Side-chain changes in a nanobody modelled against deoxyuridine 5'-triphosphate nucleotidohydrolase

The target was deoxyuridine 5'-triphosphate nucleotidohydrolase (dUTPase), the enzyme that hydrolyses dUTP to dUMP. The site was a surface made mostly of β-strands, with a few adjoining loop residues. All structures and binding effects described here were inferred by computation, and none was observed experimentally.

Target sequence: MSSALSAGYDLSSAVETKVPARGKALVATDLSIAIPEGTYVHIAPHSEITLKHSIDVGAGVIDADYRGPIGVILFNHSNADFEVKVGDRIAQLIIERIVALEVEEVADLDSTARGEGGFGSTGV

Starting nanobody: QVQLQESGGGLVQAGGSLRLSCAASGTGFRILHSGWYRQAPGKERELVAGIIRGVVEIYADSVKGRFTISRDNAKNTVYLQMNSLKPEDTAVYYCAVLTQDLYDPDDEYEYWGQGTQVTVSS

Modelled complex:
């Protein structure tokens, strides 16, 4: 599946660090994000490190209106330390919109404010 | 084919401002992501600011609060407003876009501008 069909945006490490065998580490990206209302973002695995090194990403949802830094938690499921170099792609951002389709009548959640389309849920 | 033309670079004193522009020309595509990167002498190219899927803005922490990325859809142009410039902002700035072909959505292409020099004197 090409990246055009996914919302993913690659995140790279800003630091050289180590994820201990069977352990975890928070890896800085030195990036900050601004997320508009009706949208949220989650951090998802990057297939390269998942397949090659048994590294998982602590999935996190970043709520709408968040304005702040992005860090990535890596879990190492192997018995060998995993070295992270500056510039290594360690995760991807997935951008999602919430659309309330079913009861859509939705609820009118605010049929007046939007016309067509959906909007995000707070507190996810 | 997409071509990117950057403009707006130059020499400016510390504390000053510049606005970079990147105009995209061509047909048959939509822009998925757009952004500005920079490369200082002896350093690797780094992301400065980006717009992901046209809606989510990201910024390098080193420029947060000083730089603002924006776009004008009618002109297919992305801008970088750079305020409170510092000598460490000196670099060649590159515009980059990731496009999707309108006729074959599986085809994505990455395009880069030729770069524009920004020099901040102390």
């Amino acid at each position: 599946m090409s990246s055009a069909l996914s919302a993913g945006y690659d995140l790279s490490s800003a630091v050289e660090t180590k994820v201990p065998a069977r352990g975890k580490a928070l890896v800085a990206t030195d990036l900050s994000i601004a997320i508009p209302e009706g949208t949220y973002v989650h951090i998802a695995p990057h297939s390269e490190i998942t397949l090659k090194h048994s590294i998982d990403v602590g999935a996190g949802v970043i709520d709408a209106d968040y304005r702040g830094p992005i860090g990535v938690i890596l879990f190492n499921h192997s018995n060998a330390d995993f070295e992270v170099k500056v510039g290594d792609r360690i995760a991807q951002l997935i951008i999602e919109r919430i659309v309330a389709l079913e009861v859509e009548e939705v609820a009118d959640l605010d049929s007046t404010a939007r016309g067509e389309g959906g909007f995000g849920s707070t507190g996810v | 084919q997409v071509q990117l033309q950057e403009s707006g670079g130059g020499l400016v004193q510390a504390g000053g401002s510049l606005r970079l522009s990147c105009a995209a020309s061509g047909t048959g595509f939509r822009i998925l992501h757009s952004g500005w990167y920079r490369q200082a002498p002896g350093k690797e190219r780094e992301l400065v600011a980006g717009i992901i899927r046209g809606v989510v803005e990201i910024y390098a922490d080193s420029v947060k609060g000083r730089f603002t990325i924006s776009r004008d859809n009618a002109k297919n142009t992305v801008y970088l407003q750079m305020n409170s410039l510092k000598p460490e902002d000196t670099a060649v700035y590159y515009c980059a876009v990731l496009t999707q072909d309108l006729y074959d959505p599986d085809d994505e292409y990455e395009y880069w501008g030729q770069g524009t020099q920004v020099t901040v004197s102390s």

Numbering runs sequentially along each chain and follows no antibody scheme. In the starting model, the nanobody's CDR2 paired through its backbone with target Ser32 and Ala34, and laid side chains against target Tyr9, Ile33 and Ile95. Framework residues met target Asp30 to Ser32, while CDR3 reached the target's N-terminus. Each candidate was made from, and compared with, the best design so far, called the template. All changes were in the nanobody.

1. I52T replaced a CDR2 isoleucine that rested against target Tyr9 and Ile95. The change was predicted to destabilize the complex greatly and was not kept. No reliable binding pose emerged. Threonine is β-branched like isoleucine but smaller and more polar, so it probably covered this hydrophobic patch poorly.

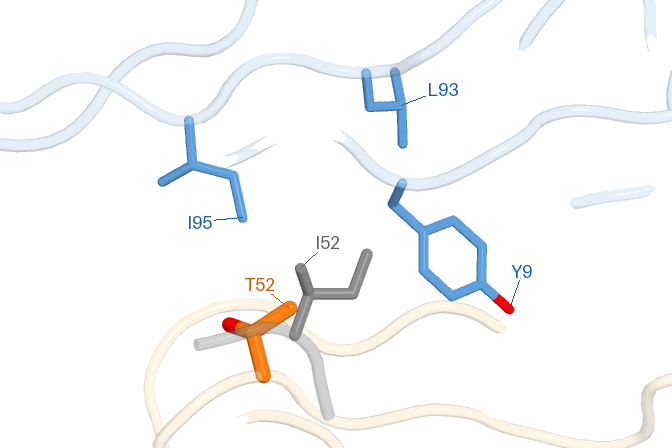
The I52T change near target Tyr9, Leu93 and Ile95, with the old side chain gray, the new one orange and target residues blue. Throughout, dashed lines are the polar contacts of just the one model drawn; the description keeps to bonds found in a majority of the models.

2. The next candidate combined I52E, V56I, Q100E and D106F. Nanobody Ile52 and Val56 shared target Ile95, and also touched Tyr9 and Ile33, respectively. In CDR3, Gln100 grazed target Ala4 and Asp106 made a backbone hydrogen bond to target Ser2. Computed binding went down sharply, and the template stood. The candidate could not be placed with confidence. Burying a carboxylate at position 52 was a plausible cause, although it was not tested separately.

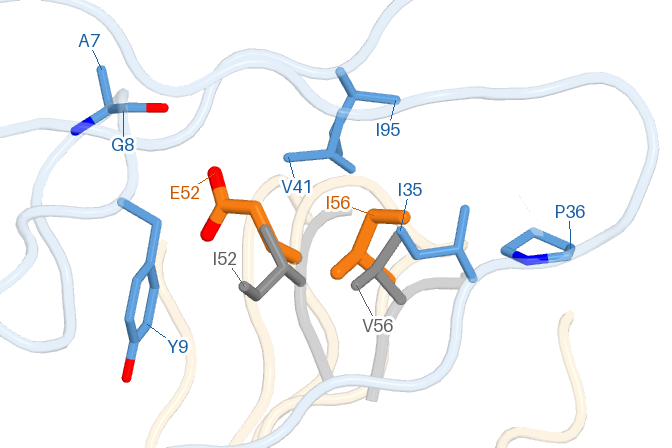
V56I and I52E beside target Tyr9, Pro36, Val41 and Ile95.

3. I58L altered a CDR2 residue lying against target Tyr9 and Ile33. This candidate was predicted to bind more tightly and became the template. Leu58 kept both neighbours and also reached target Leu93. Leucine branches one carbon farther from the backbone than isoleucine, which probably fitted the same nonpolar volume more deeply into the patch.

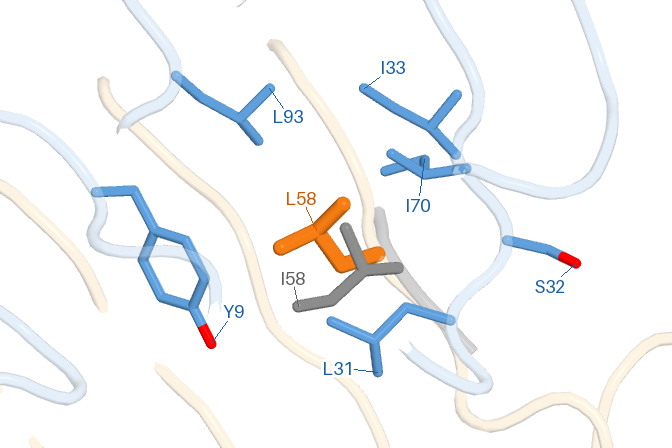
I58L among target Tyr9, Leu31, Ile33 and Leu93.

4. I52R, E57S, Y59W and L98P were made together. Nanobody Ile52 contacted target Tyr9 and Ile95, while Glu57 and Tyr59 formed main-chain hydrogen bonds with target Ala34 and Ser32. Leu98, in CDR3, had no lasting contact. The set was predicted to destabilize the complex severely and was discarded. No dependable pose was found. A charge at position 52 may have been unsuitable, or proline may have distorted the base of CDR3, but the effects could not be separated.

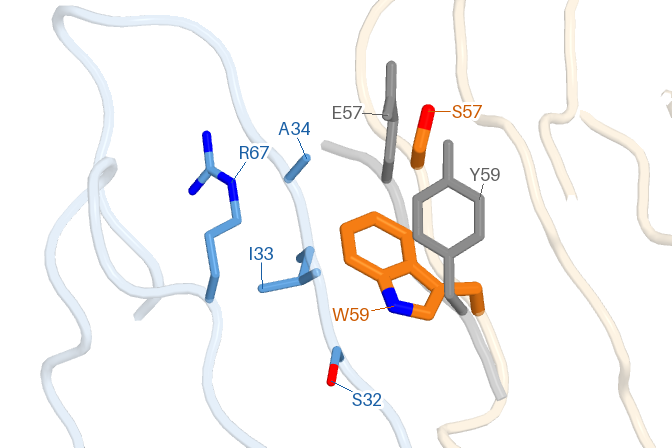
Y59W and E57S alongside target Ser32, Ile33 and Ala34.

5. H33R exchanged a CDR1 histidine that only brushed target Ala7, Gly8 and Tyr9 in the template. Computed binding was essentially unchanged, and the change was not adopted. Arg33 lay more fully against target Tyr9, but this brought no evident benefit.

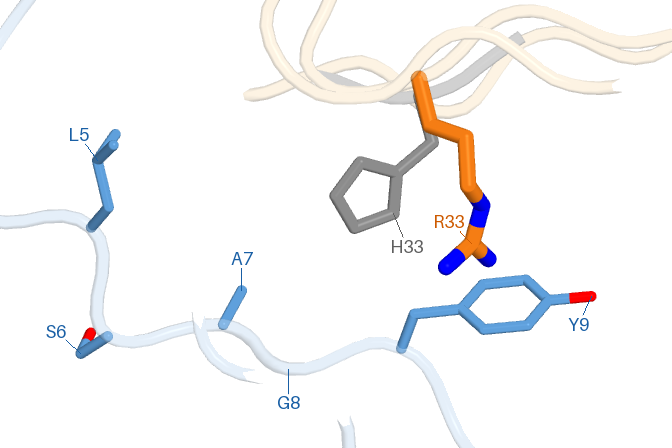
H33R facing the target stretch from Leu5 to Tyr9.

6. L58S was paired with E108Y. Nanobody Leu58 sat among target Tyr9, Ile33 and Leu93, whereas Glu108 in CDR3 made only glancing contact with target Ala7. The candidate was predicted to bind far more weakly and was set aside. Its position on the target was uncertain. Small, polar serine would leave the space around position 58 unfilled, which seemed the likelier cause, though the tyrosine could have contributed.

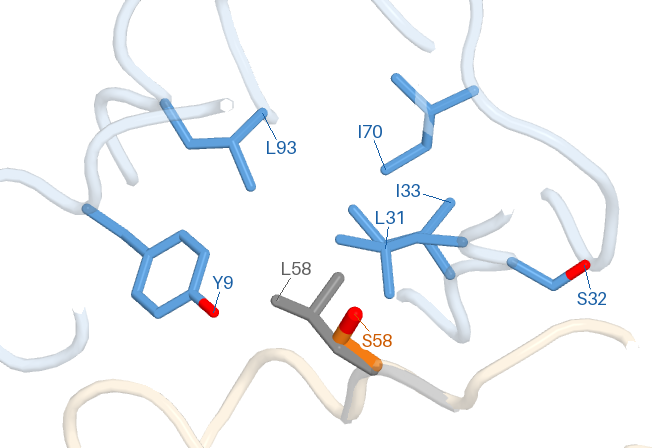
L58S near target Tyr9, Ile33 and Leu93.

7. This candidate carried Y59T, Y103D, D106G and E108R. Nanobody Tyr59 was backbone-paired with target Ser32, Glu108 skimmed target Ala7, and neither Tyr103 nor Asp106 touched the target consistently. Computed binding went up, and all four changes entered the template. Thr59 preserved the pairing, as suits a residue that favors β-strands, while Asp103 and Gly106 made no steady contact. Arg108 hydrogen-bonded to the backbone of target Ser6, and the unchanged nanobody Tyr37 gained a hydrogen bond to target Tyr9. Arginine can donate to a backbone carbonyl where glutamate cannot, which may have helped, but no change was isolated.

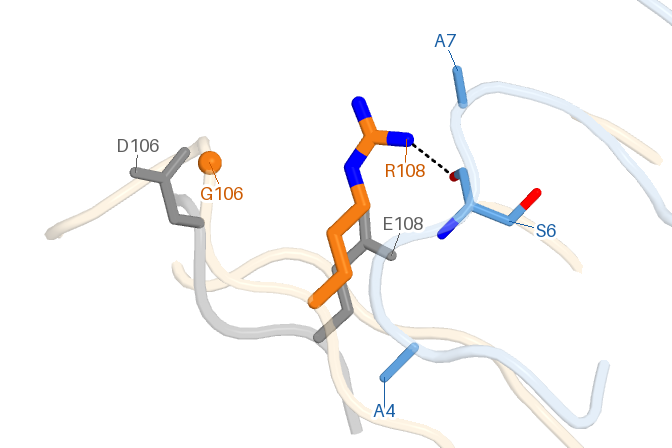
E108R and D106G near target Ala4, Ser6 and Ala7.

8. H33R was tried with R53L. In this template, nanobody His33 leaned on target Tyr9 and Arg53, in CDR2, on target Ile95. The pair was predicted to stabilize the complex and was carried forward. The pose shifted, and Leu53 nestled between target Leu5 to Ala7 and Ile95 to Arg97, forming a backbone hydrogen bond to Arg97. Arg33 kept the Tyr9 contact and hydrogen-bonded to the backbone of target Gly8. Nanobody Arg30, Val55 and Val56 gained contacts with target Leu5, Arg97 and Thr39, respectively. In exchange, nanobody Tyr37 and Ile52 lost their links to target Tyr9, and Val56 left target Val41. Since H33R alone had been neutral on an earlier template, leucine was probably the main contributor, fitting where a long, charged side chain did not.

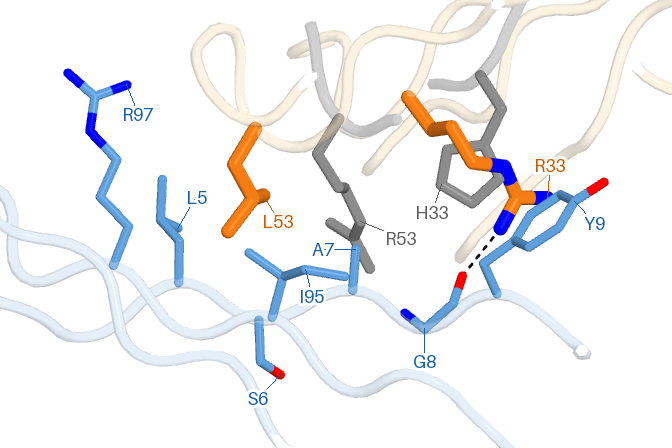
R53L and H33R with target Leu5 to Tyr9, Ile95 and Arg97.

9. E110D shortened an acidic CDR3 residue that had no persistent contact with the target. The candidate was predicted to bind about as well as the template, which was retained. Asp110 likewise stayed clear of the target, so little effect was to be expected.

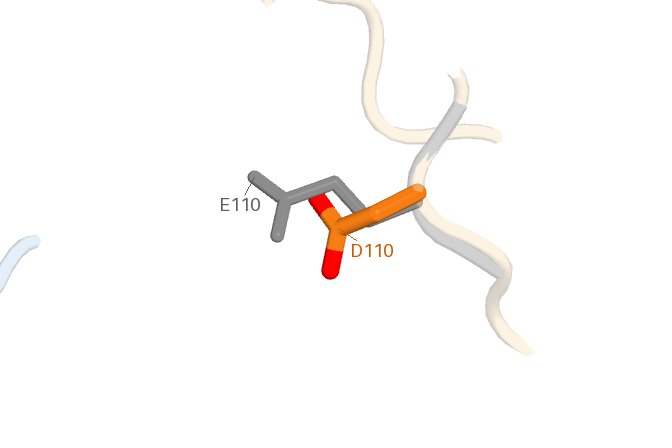
The E110D change, with no target residue close enough to be drawn.

10. R30L, L32E, L53I and V56Y spanned CDR1 and CDR2. Nanobody Arg30 touched target Leu5, and Leu32 lightly met Ser6 and Ala7. Leu53 bridged the Leu5 and Ile95 strands, and Val56 contacted target Ile33, Thr39 and Ile95. Computed binding fell steeply, leaving the template in place. No trustworthy pose was obtained. Tyrosine may have crowded position 56, or β-branching may have fitted position 53 poorly, but the cause remained unresolved.

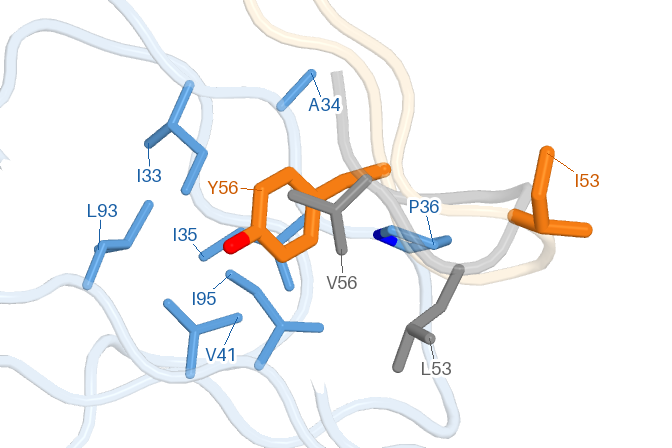
V56Y and L53I near target Ile33, Pro36, Val41 and Ile95.

11. R30S, R33T, E57R and L58K came next. Nanobody Arg30 lay on target Leu5, Arg33 engaged Gly8 and Tyr9, Glu57 paired with the Ala34 backbone, and Leu58 contacted Tyr9, Ile33 and Leu93. These changes were predicted to destabilize the complex strongly, and none was kept. The model settled on no credible arrangement. Lysine would put a charge into the hydrophobic patch at position 58, although shortening the two CDR1 arginines could also have mattered.

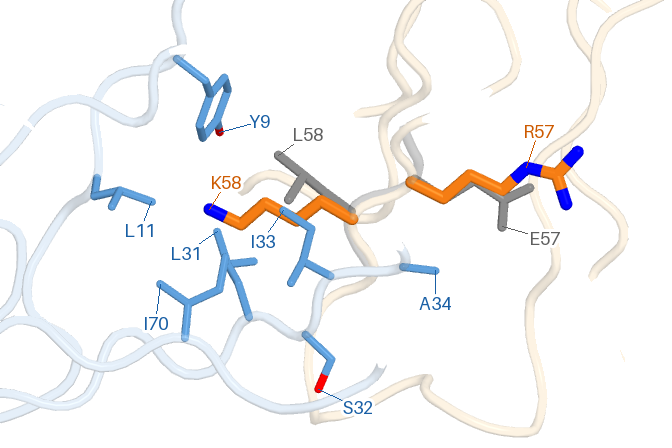
L58K and E57R beside target Tyr9, Ile33 and Ala34.

12. L53T replaced the leucine lodged between target Leu5 to Ala7 and Ile95 to Arg97. The candidate was predicted to bind more weakly and was not pursued. Thr53 only grazed target Ile95 and Arg97, and the backbone hydrogen bond was gone. Nanobody Arg30, Val56 and Arg108 also lost their contacts with target Leu5, Thr39 and Ser6, respectively, though Ile52 regained Tyr9. This single change suggested that leucine's nonpolar reach helped seat the neighbouring residues as well.

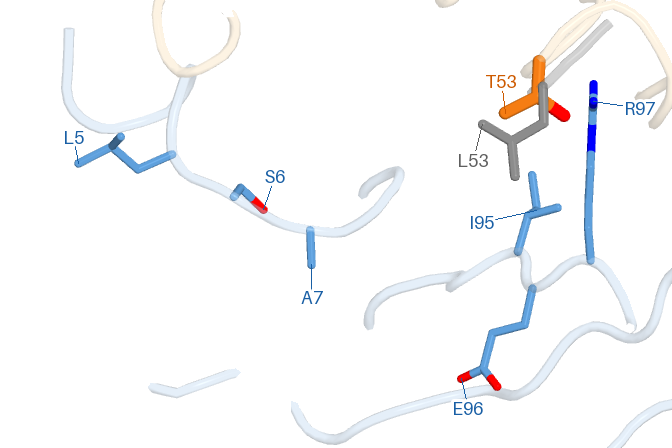
L53T between target Leu5 to Ala7 and Ile95 to Arg97.

13. I52L, L53R, V56I and R108Y were combined. Nanobody Ile52, Leu53 and Val56 all touched target Ile95, with Leu53 also spanning Leu5 to Ala7 and Arg97, and Val56 meeting Ile33 and Thr39. Arg108 bonded to the backbone of target Ser6. Computed binding went down, so the template was unchanged. In a shifted pose, Leu52 contacted target Tyr9 and Ile95, and Ile56 kept valine's partners. Arg53, however, reached only target Leu5 and Ile95, and Tyr108 had no stable contact. Nanobody Asp107 also came near the like-charged target Asp10. The losses at positions 53 and 108 seemed a likelier explanation than the conservative swaps.

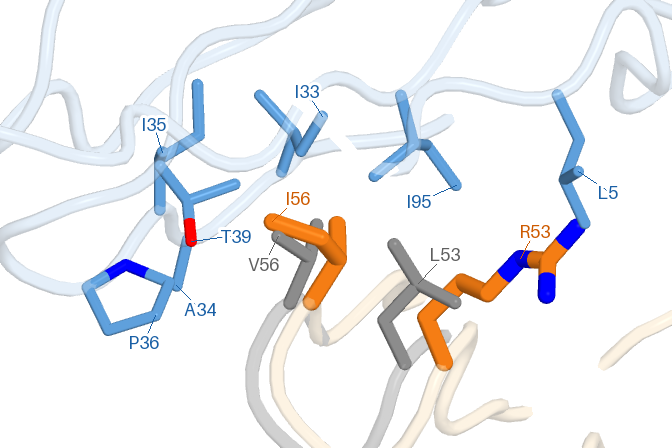
V56I and L53R near target Leu5, Ile33, Thr39 and Ile95.

14. L53Y, V55I, E57F and T59V all fell in CDR2. Nanobody Leu53 lay between the target's Leu5 and Ile95 strands, Val55 touched Pro36 and Arg97, and Glu57 and Thr59 were backbone-paired with Ala34 and Ser32. Much weaker binding was predicted, and the candidate was dropped. It gave no reliable pose. Tyrosine may have been too bulky for position 53, but the other changes could not be excluded.

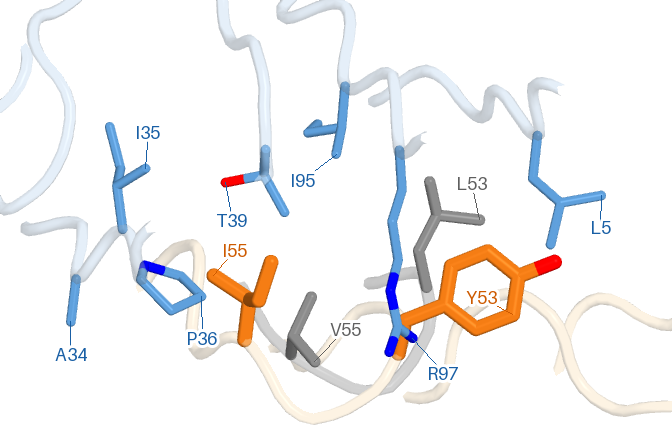
L53Y and V55I near target Leu5, Pro36, Ile95 and Arg97.

15. L32T accompanied E57F. Nanobody Leu32 made slight contact with target Ser6 and Ala7, and Glu57 hydrogen-bonded to target Ala34 through the main chain. The pair was predicted to destabilize the complex greatly and was not adopted. The binding mode became uncertain. The earlier contacts did not explain so large a loss, since phenylalanine could in principle make the same backbone bond.

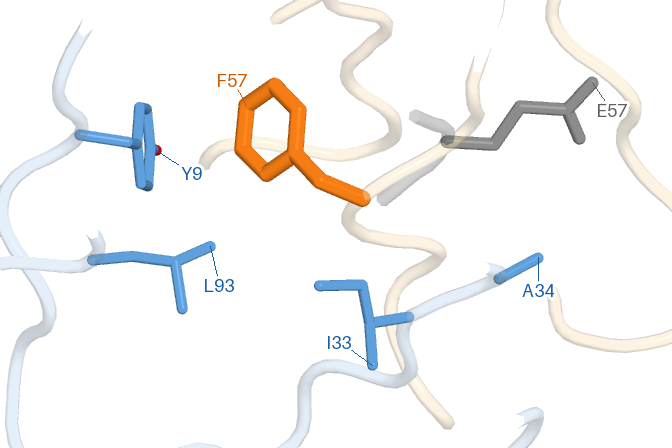
E57F near target Tyr9, Ile33, Ala34 and Leu93.

The best design overall was candidate 8, which carried H33R, R53L, I58L, Y59T, Y103D, D106G and E108R. It was predicted to bind far more tightly than the starting nanobody, with moderate confidence in the modelled interface.

Final nanobody: QVQLQESGGGLVQAGGSLRLSCAASGTGFRILRSGWYRQAPGKERELVAGIILGVVELTADSVKGRFTISRDNAKNTVYLQMNSLKPEDTAVYYCAVLTQDLDDPGDRYEYWGQGTQVTVSS

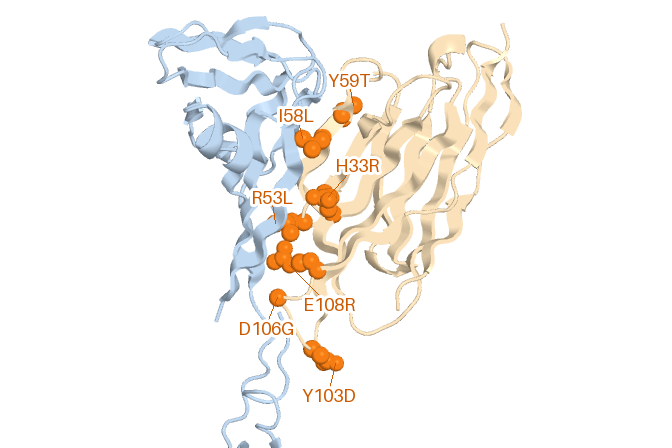
The whole final complex, with the target pale blue, the nanobody pale orange and side chains that differ from the start as orange spheres.

For this target, the predictions favored a CDR2 that paired its backbone with target Ser32 and Ala34 through positions 57 and 59, while covering target Tyr9, Ile33, Leu93 and Ile95 with aliphatic side chains. Leucine was preferred at position 58, where it reached Leu93, and at position 53, where it bridged the Leu5 and Ile95 strands. Isoleucine at 52 and valines at 55 and 56 completed this surface. Arginines at 33 and 108 supplied hydrogen bonds to the target backbone at Gly8 and Ser6, although neither was shown to help alone. The predictions argued against small polar or charged residues at 52, 53 and 58, most directly against threonine at 52 and 53. Aromatic replacements within CDR2 and any replacement of Glu57 also fared poorly, but were only tested alongside other changes.